# Side-chain recognition between a minibinder and a DUF1292 protein

The target is a DUF1292 domain-containing protein from Pedobacter.

Target sequence: MKSFDIQLLESHLTIEPQDNGTYRVMEGEDKLGVIYPEPTGDQVIWTTHDEMEFDFVQQIGELIAEHNM

Starting minibinder sequence: SSKAEELLKKVENFLEEILKKYDVSEEIKLVLLGLYEELAEALSEAEGSDAEAEKIYKAMKSDIRAAAPYLADKQAAEAQ

Predicted structure:
């Protein structure tokens, strides 16, 4: 999968999709973390095991989902 | 070097803990082993630079830490 950029508020982020289906979130050369979608009931919650704010992760996930349409 | 070897042992232990925690298929274990092998190779090439080895370790451990639960959840969802 090819990397793509997103703009979220004042943050310019690069998303690097991994072959396994997870997503690296980069800000320049800084790796912010890895996130992935997790089905929870009838909705999808974007999840990380890194130190990233929950709302920030959800907003990134929504932009990834829009990109993947 | 002793730093790269130390970090590689830590990743090996981390992977063992992950494989005990998540009930994943042999196919998924091979994916996770692939990530581990990539990290081991990168750490070997960073021999002689403790800072570079630490950076590689942190970044790739993050990759493994996300992949295991994601793939396990996807496996469980597909079984239903």
């Amino acid at each position: 999968m090819k990397s793509f950029d997103i703009q979220l508020l004042e943050s310019h982020l690069t998303i690097e999709p991994q072959d396994n289906g997870t997503y690296r979130v980069m800000e320049g050369e800084d790796k912010l973390g890895v996130i992935y979608p997790e089905p929870t009931g009838d909705q999808v919650i974007w999840t990380t095991h890194d130190e990233m704010e929950f709302d920030f992760v959800q907003q990134i996930g929504e932009l990834i989902a829009e990109h993947n349409m | 070097s002793s730093k790269a070897e130390e970090l590689l042992k830590k990743v090996e232990n981390f992977l063992e803990e992950i494989l005990k925690k998540y009930d994943v298929s042999e196919e998924i274990k091979l994916v996770l082993l692939g990530l581990y092998e990539e990290l081991a190779e990168a750490l070997s090439e960073a021999e002689g630079s403790d800072a570079e080895a630490e950076k590689i370790y942190k970044a790739m451990k993050s990759d493994i830490r996300a992949a295991a639960p994601y793939l396990a959840d996807k496996q469980a969802a597909e079984a239903q």

All structures and binding outcomes described here are computed predictions, and none has been measured experimentally.

## The middle of helix 3, facing target H49 and D50

Step 1 makes R65→Y + P69→D on the binder's third helix, and predicted binding is improved. Y65 still rests against target H49 but gives up the arginine's salt bridge to target D50. D69 keeps the proline's contact with H49, adds one with target Y36 and hydrogen-bonds to both. Elsewhere, binder F14 reaches H49, binder A66 reaches target T22, and binder S62 moves its hydrogen bond from D50 to target K31. The new polar contacts may outweigh the lost bridge, though neither mutation can be credited alone. This variant becomes the baseline.

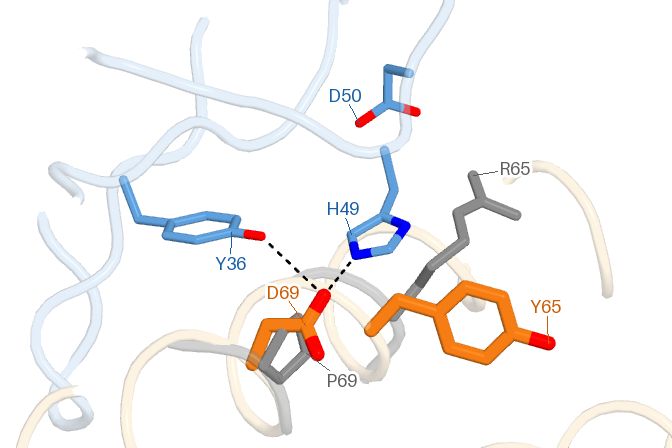
R65→Y + P69→D beside target Y36, H49 and D50, with old side chains gray, new ones orange and target residues blue. The close-ups each come from a single predicted structure, whose polar contacts are dashed; some don't hold up in repeat predictions, and the text doesn't count them.

Step 2, S62→Y, is far inferior to the baseline by the score. The serine hydrogen-bonds to target K31, whereas the tyrosine variant has no reliable docked position. A large ring probably cannot fit where a small hydroxyl does, and serine stays.

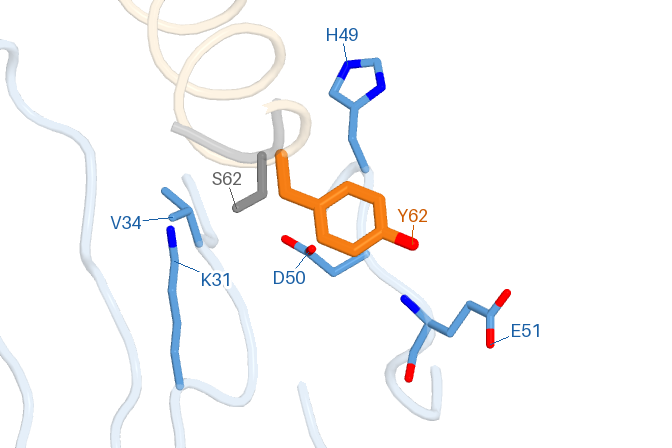
S62→Y overlaid on the baseline pose, near target K31, V34, H49 and D50.

## Around target T22, V34 and Y36

In step 3, Y70→F leaves predicted binding essentially unchanged. Either ring, projecting from helix 3, lies against target N20, G21, T22, Y36 and P37, a patch formed by strand and loop residues. The hydroxyl therefore seems to contribute little. The baseline keeps tyrosine.

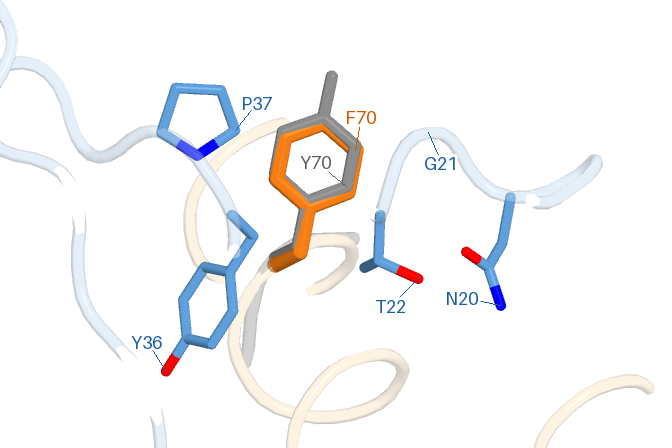
Y70→F against target N20, G21, T22, Y36 and P37.

Step 4 combines Y70→S + L71→H, and predicted binding is greatly reduced. The pair removes both the ring and the leucine that touches target N20, and no dependable complex emerges. Serine is probably too small to cover the patch, but the histidine may share the blame.

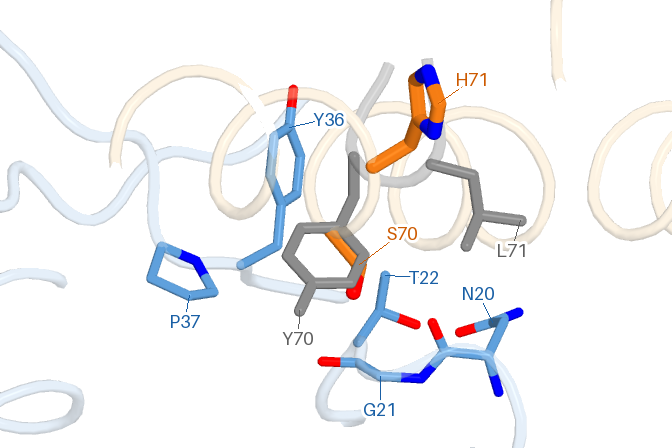
Y70→S + L71→H placed on the baseline pose, with target N20, T22 and Y36.

With Y65→F + A66→L, step 5 is also far inferior by the score. In the baseline, Y65 leans on target H49 and A66 nestles against target T22, V34 and Y36; the variant's placement is uncertain. Crowding by leucine is a plausible cause, though it is not separated from the loss of the tyrosine hydroxyl.

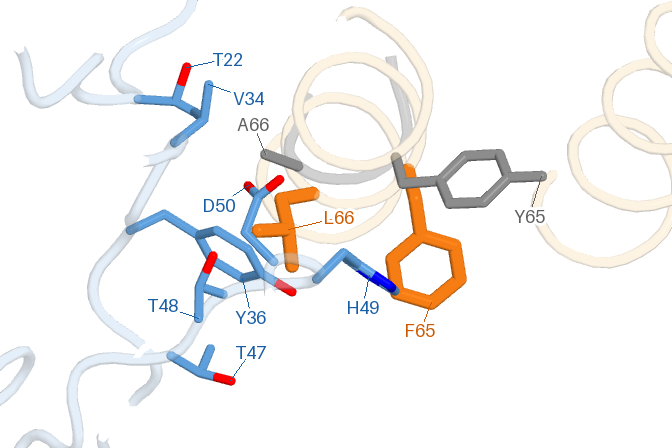
Y65→F + A66→L superimposed on the baseline pose, near target T22, V34, Y36 and H49.

Step 6, A66→G + D69→E, sharply reduces predicted binding. It deletes the alanine's methyl group and lengthens the acid that hydrogen-bonds to target Y36 and H49. Lost packing or a displaced carboxylate could each matter, but the modelled complex is too uncertain to tell.

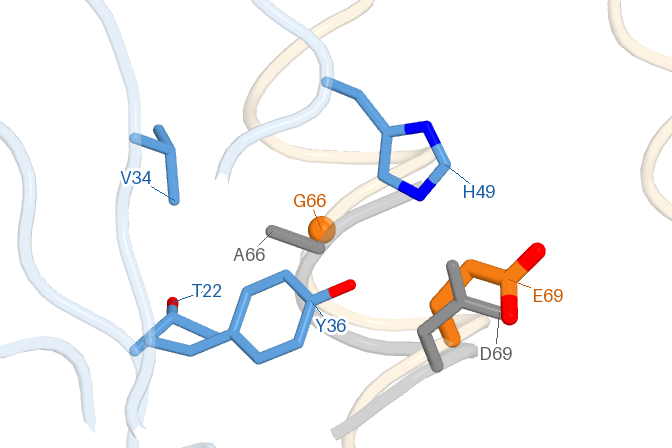
A66→G + D69→E with target T22, V34, Y36 and H49.

Step 7 tries Y70→L, which is far inferior by the score. Leucine is hydrophobic, yet the binder no longer settles into a clear position. Since phenylalanine is tolerated, the surface around target G21, Y36 and P37 appears to need a broad, flat ring.

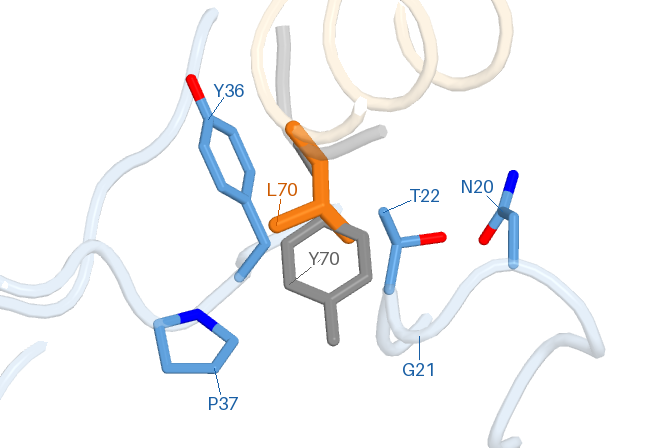
Y70→L beside target N20, G21, T22, Y36 and P37.

In step 8, S62→Y + L71→T, predicted binding is again much reduced. The side chains that bond to target K31 and touch target N20 are both replaced, and no trustworthy arrangement results. S62→Y alone already carries a large penalty, so this says little about threonine at 71.

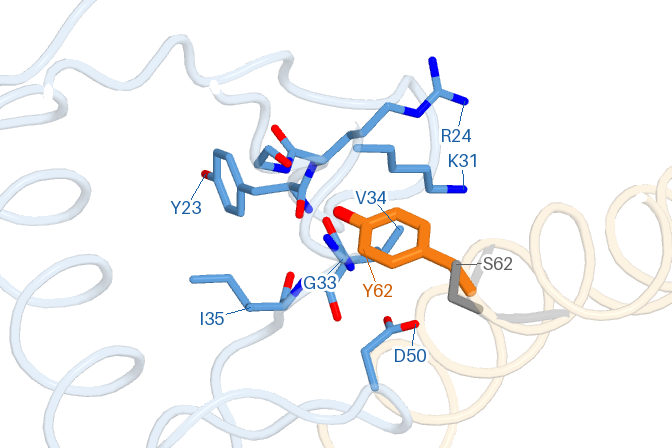
S62→Y from this pair, laid on the baseline pose near target K31, G33, V34 and D50.

Step 9 makes A66→G alone and is inferior by the score. Alanine's close fit against target T22, V34 and Y36 gives way to glancing contact with T22, Y36 and H49, although binder S62 regains its hydrogen bond to target D50. The methyl group likely fills a small space, and glycine may also loosen the helix. The larger loss in step 6 suggests that D69→E does additional harm there.

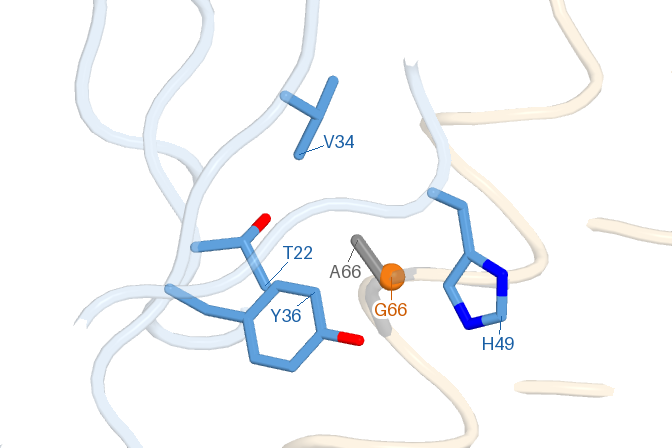
A66→G facing target T22, V34, Y36 and H49.

## Across the strands, from target R24 and K31 to the N20 loop

Step 10 introduces D63→F on helix 3, and predicted binding is strongly reduced. The aspartate forms salt bridges with target R24 and K31, both on strands. Phenylalanine brings bulk and no charge to this basic site, which may be why the variant cannot be placed reliably.

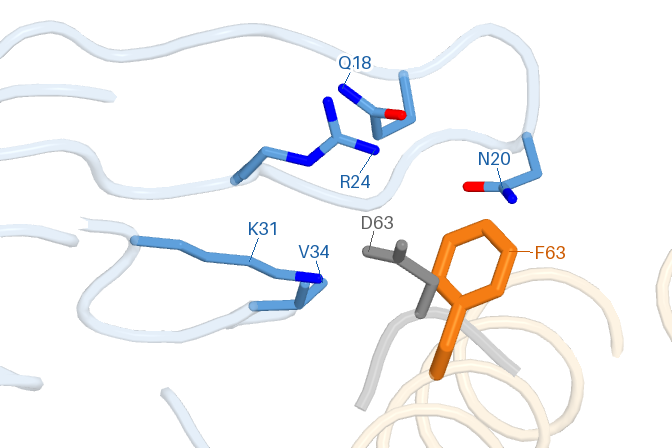
D63→F overlaid on the baseline pose, near target R24, K31 and V34.

By the score, Y70→G in step 11 is far inferior. Glycine leaves nothing to cover target N20, G21, T22, Y36 and P37, and the docking becomes indeterminate. This single mutation supports the view that the ring anchors the interface, although added backbone flexibility could contribute.

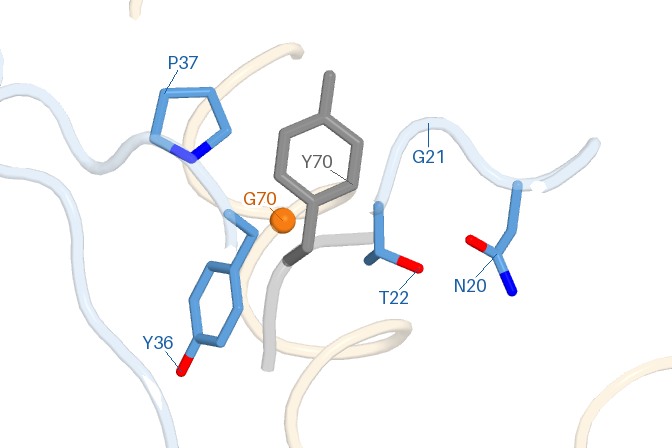
Y70→G set on the baseline pose, with target N20, G21, T22, Y36 and P37.

Step 12 pairs L35→N + S62→W and greatly reduces predicted binding. Binder L35, on helix 2, only grazes target N20, while S62 bonds to target K31. The variant gives no credible complex. Tryptophan may crowd the site, as inferred for tyrosine, but a polar residue at 35 could also disturb the binder's fold.

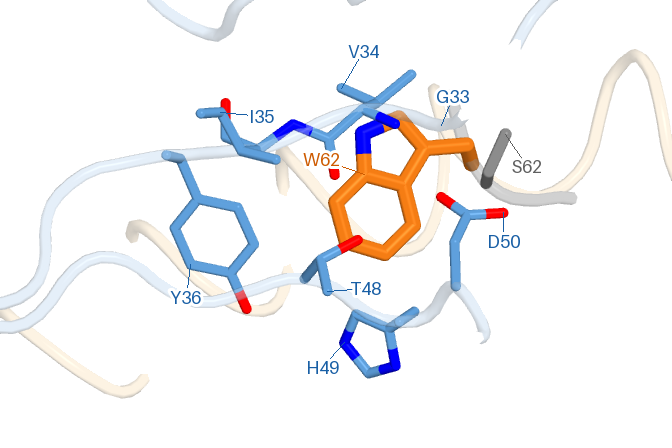
S62→W superimposed on the baseline pose, near target G33, V34, H49 and D50.

The A66→V variant of step 13 is far inferior by the score. Where alanine fits against target T22, V34 and Y36, valine leaves the binder without a well-defined position. With glycine also unfavorable, the site seems sized for a methyl group and too tight for a branched side chain.

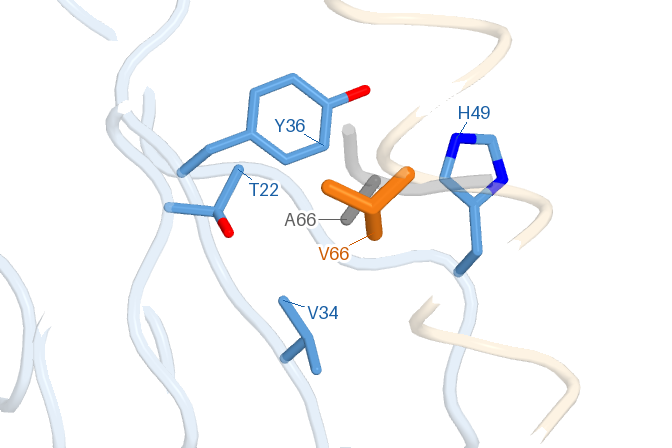
A66→V next to target T22, V34, Y36 and H49.

With D63→V in step 14, predicted binding is heavily reduced. Valine cannot form the salt bridges to target R24 and K31, and the binding mode is unresolved. Two nonpolar residues of different sizes fare alike here, pointing to lost charge as the common cause. The baseline is still the design from step 1.

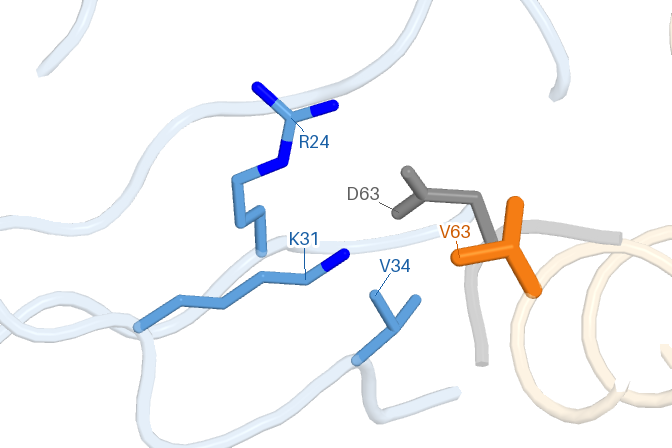
D63→V placed on the baseline pose, with target R24, K31 and V34.

Step 15 makes A59→D on helix 3, and predicted binding is greatly improved. Alanine engages target K31 through a backbone hydrogen bond; aspartate keeps that bond and adds a salt bridge to the same lysine. Binder S62 meanwhile switches from K31 back to target D50. A second acid appears to complement this basic patch well, and D59 joins the baseline.

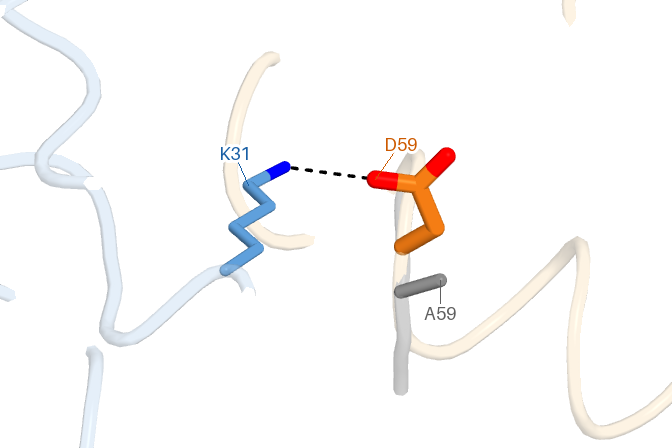
A59→D beside target K31.

## The target loops carrying E38, N20 and D50

Step 16, D73→K, is superior by the score. Farther along helix 3, the aspartate sits close to target E38, another negative charge. Lysine lies against E38 and forms a salt bridge, presumably turning repulsion into attraction. The mutation is carried forward, even though binder D69 loses its hydrogen bond to target H49 and now lies near E38 itself.

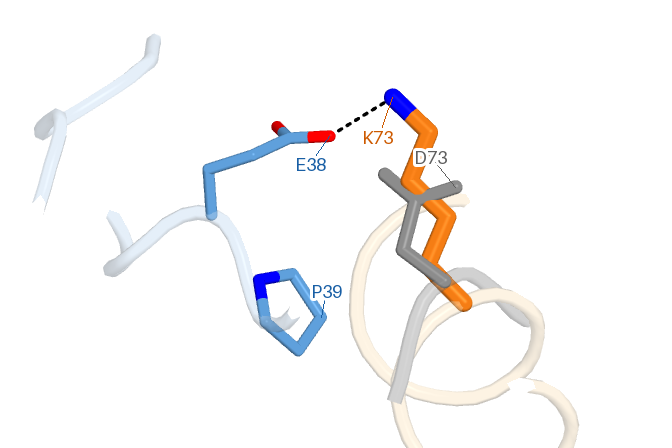
D73→K with target E38 and P39.

For F14→N + A67→T in step 17, predicted binding is reduced. On helix 1, N14 loses the phenylalanine's contact with target H49, which binder I18 now touches. On helix 3, A67 only brushes target N20 and T22, whereas T67 presses against N20 and hydrogen-bonds to it. However, binder A66 parts from T22 and binder L71 from N20. The new bond seems not to repay the lost packing, though the two mutations' effects cannot be separated. Neither is kept.

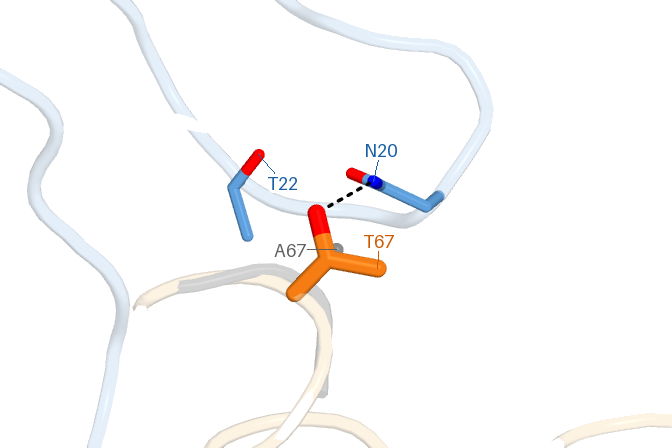
A67→T beside target N20 and T22.

Step 18, S62→E + D69→N, is inferior to the baseline by the score. E62 gains a salt bridge to target K31 but puts a negative charge against target D50, the serine's former partner. N69 avoids the like-charge approach to target E38 and trades a hydrogen bond to target Y36 for one to target H49. Binder K73 now bonds to Y36, while binder F14 and Y65 both lose H49. Repulsion at D50 or the weaker packing around H49 may explain the result, and the pair is dropped.

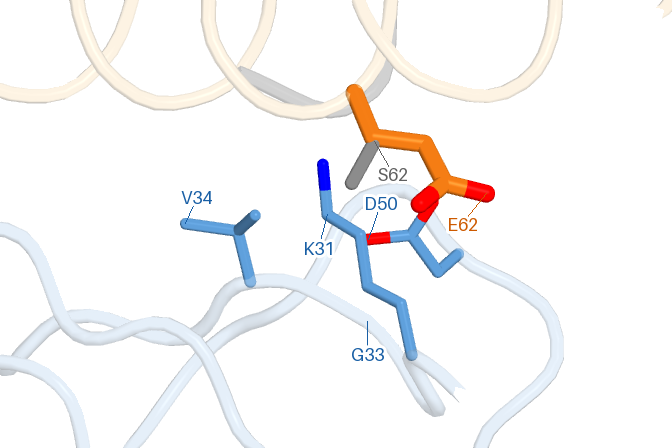
S62→E among target K31, G33, V34 and D50.

In step 19, K74→T leaves predicted binding about the same. The lysine, on helix 3, has no persistent contact with the target, and threonine merely skims target P39. The position appears peripheral, and the baseline retains lysine.

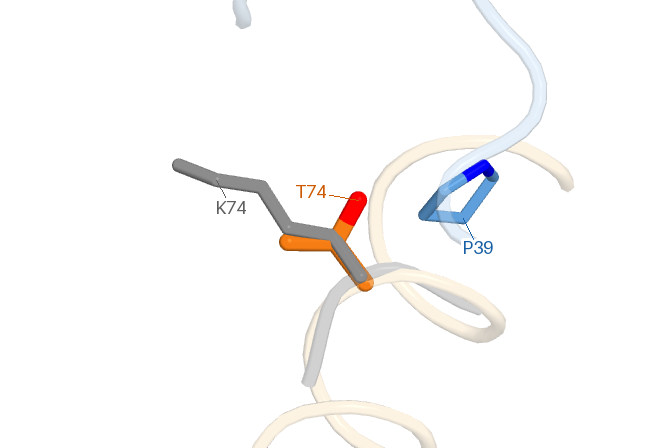
K74→T near target P39.

## The interface as a whole

The best design is the baseline set in step 16, carrying A59→D + R65→Y + P69→D + D73→K. It is far superior to the start by the score, and its interface is predicted with confidence.

Final sequence: SSKAEELLKKVENFLEEILKKYDVSEEIKLVLLGLYEELAEALSEAEGSDAEAEKIYKDMKSDIYAAADYLAKKQAAEAQ

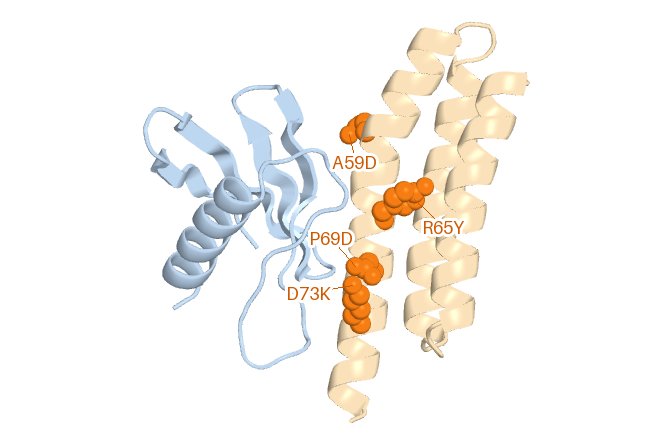
The final complex, with the target pale blue, the binder pale orange and side chains that differ from the start as orange spheres.

The predictions favor a binder whose third helix matches the target's charges: aspartates at 59 and 63 facing the basic R24 and K31 patch, and lysine at 73 facing E38. Between them, shape matters. Binder position 70 needs an aromatic ring, tyrosine or phenylalanine, over target G21, Y36 and P37. Position 66 fares best with alanine against target T22, V34 and Y36, and position 62 with a small, hydrogen-bonding serine beside target D50.

Binder Y65 on target H49 and binder D69 on target Y36 are favored as a pair. Binder F14 and L71 add packing on H49 and N20, although neither is tested alone. The predictions disfavor large rings at 62, nonpolar residues at 63, glycine or branched side chains at 66, loss of the ring at 70, and an acid at 73.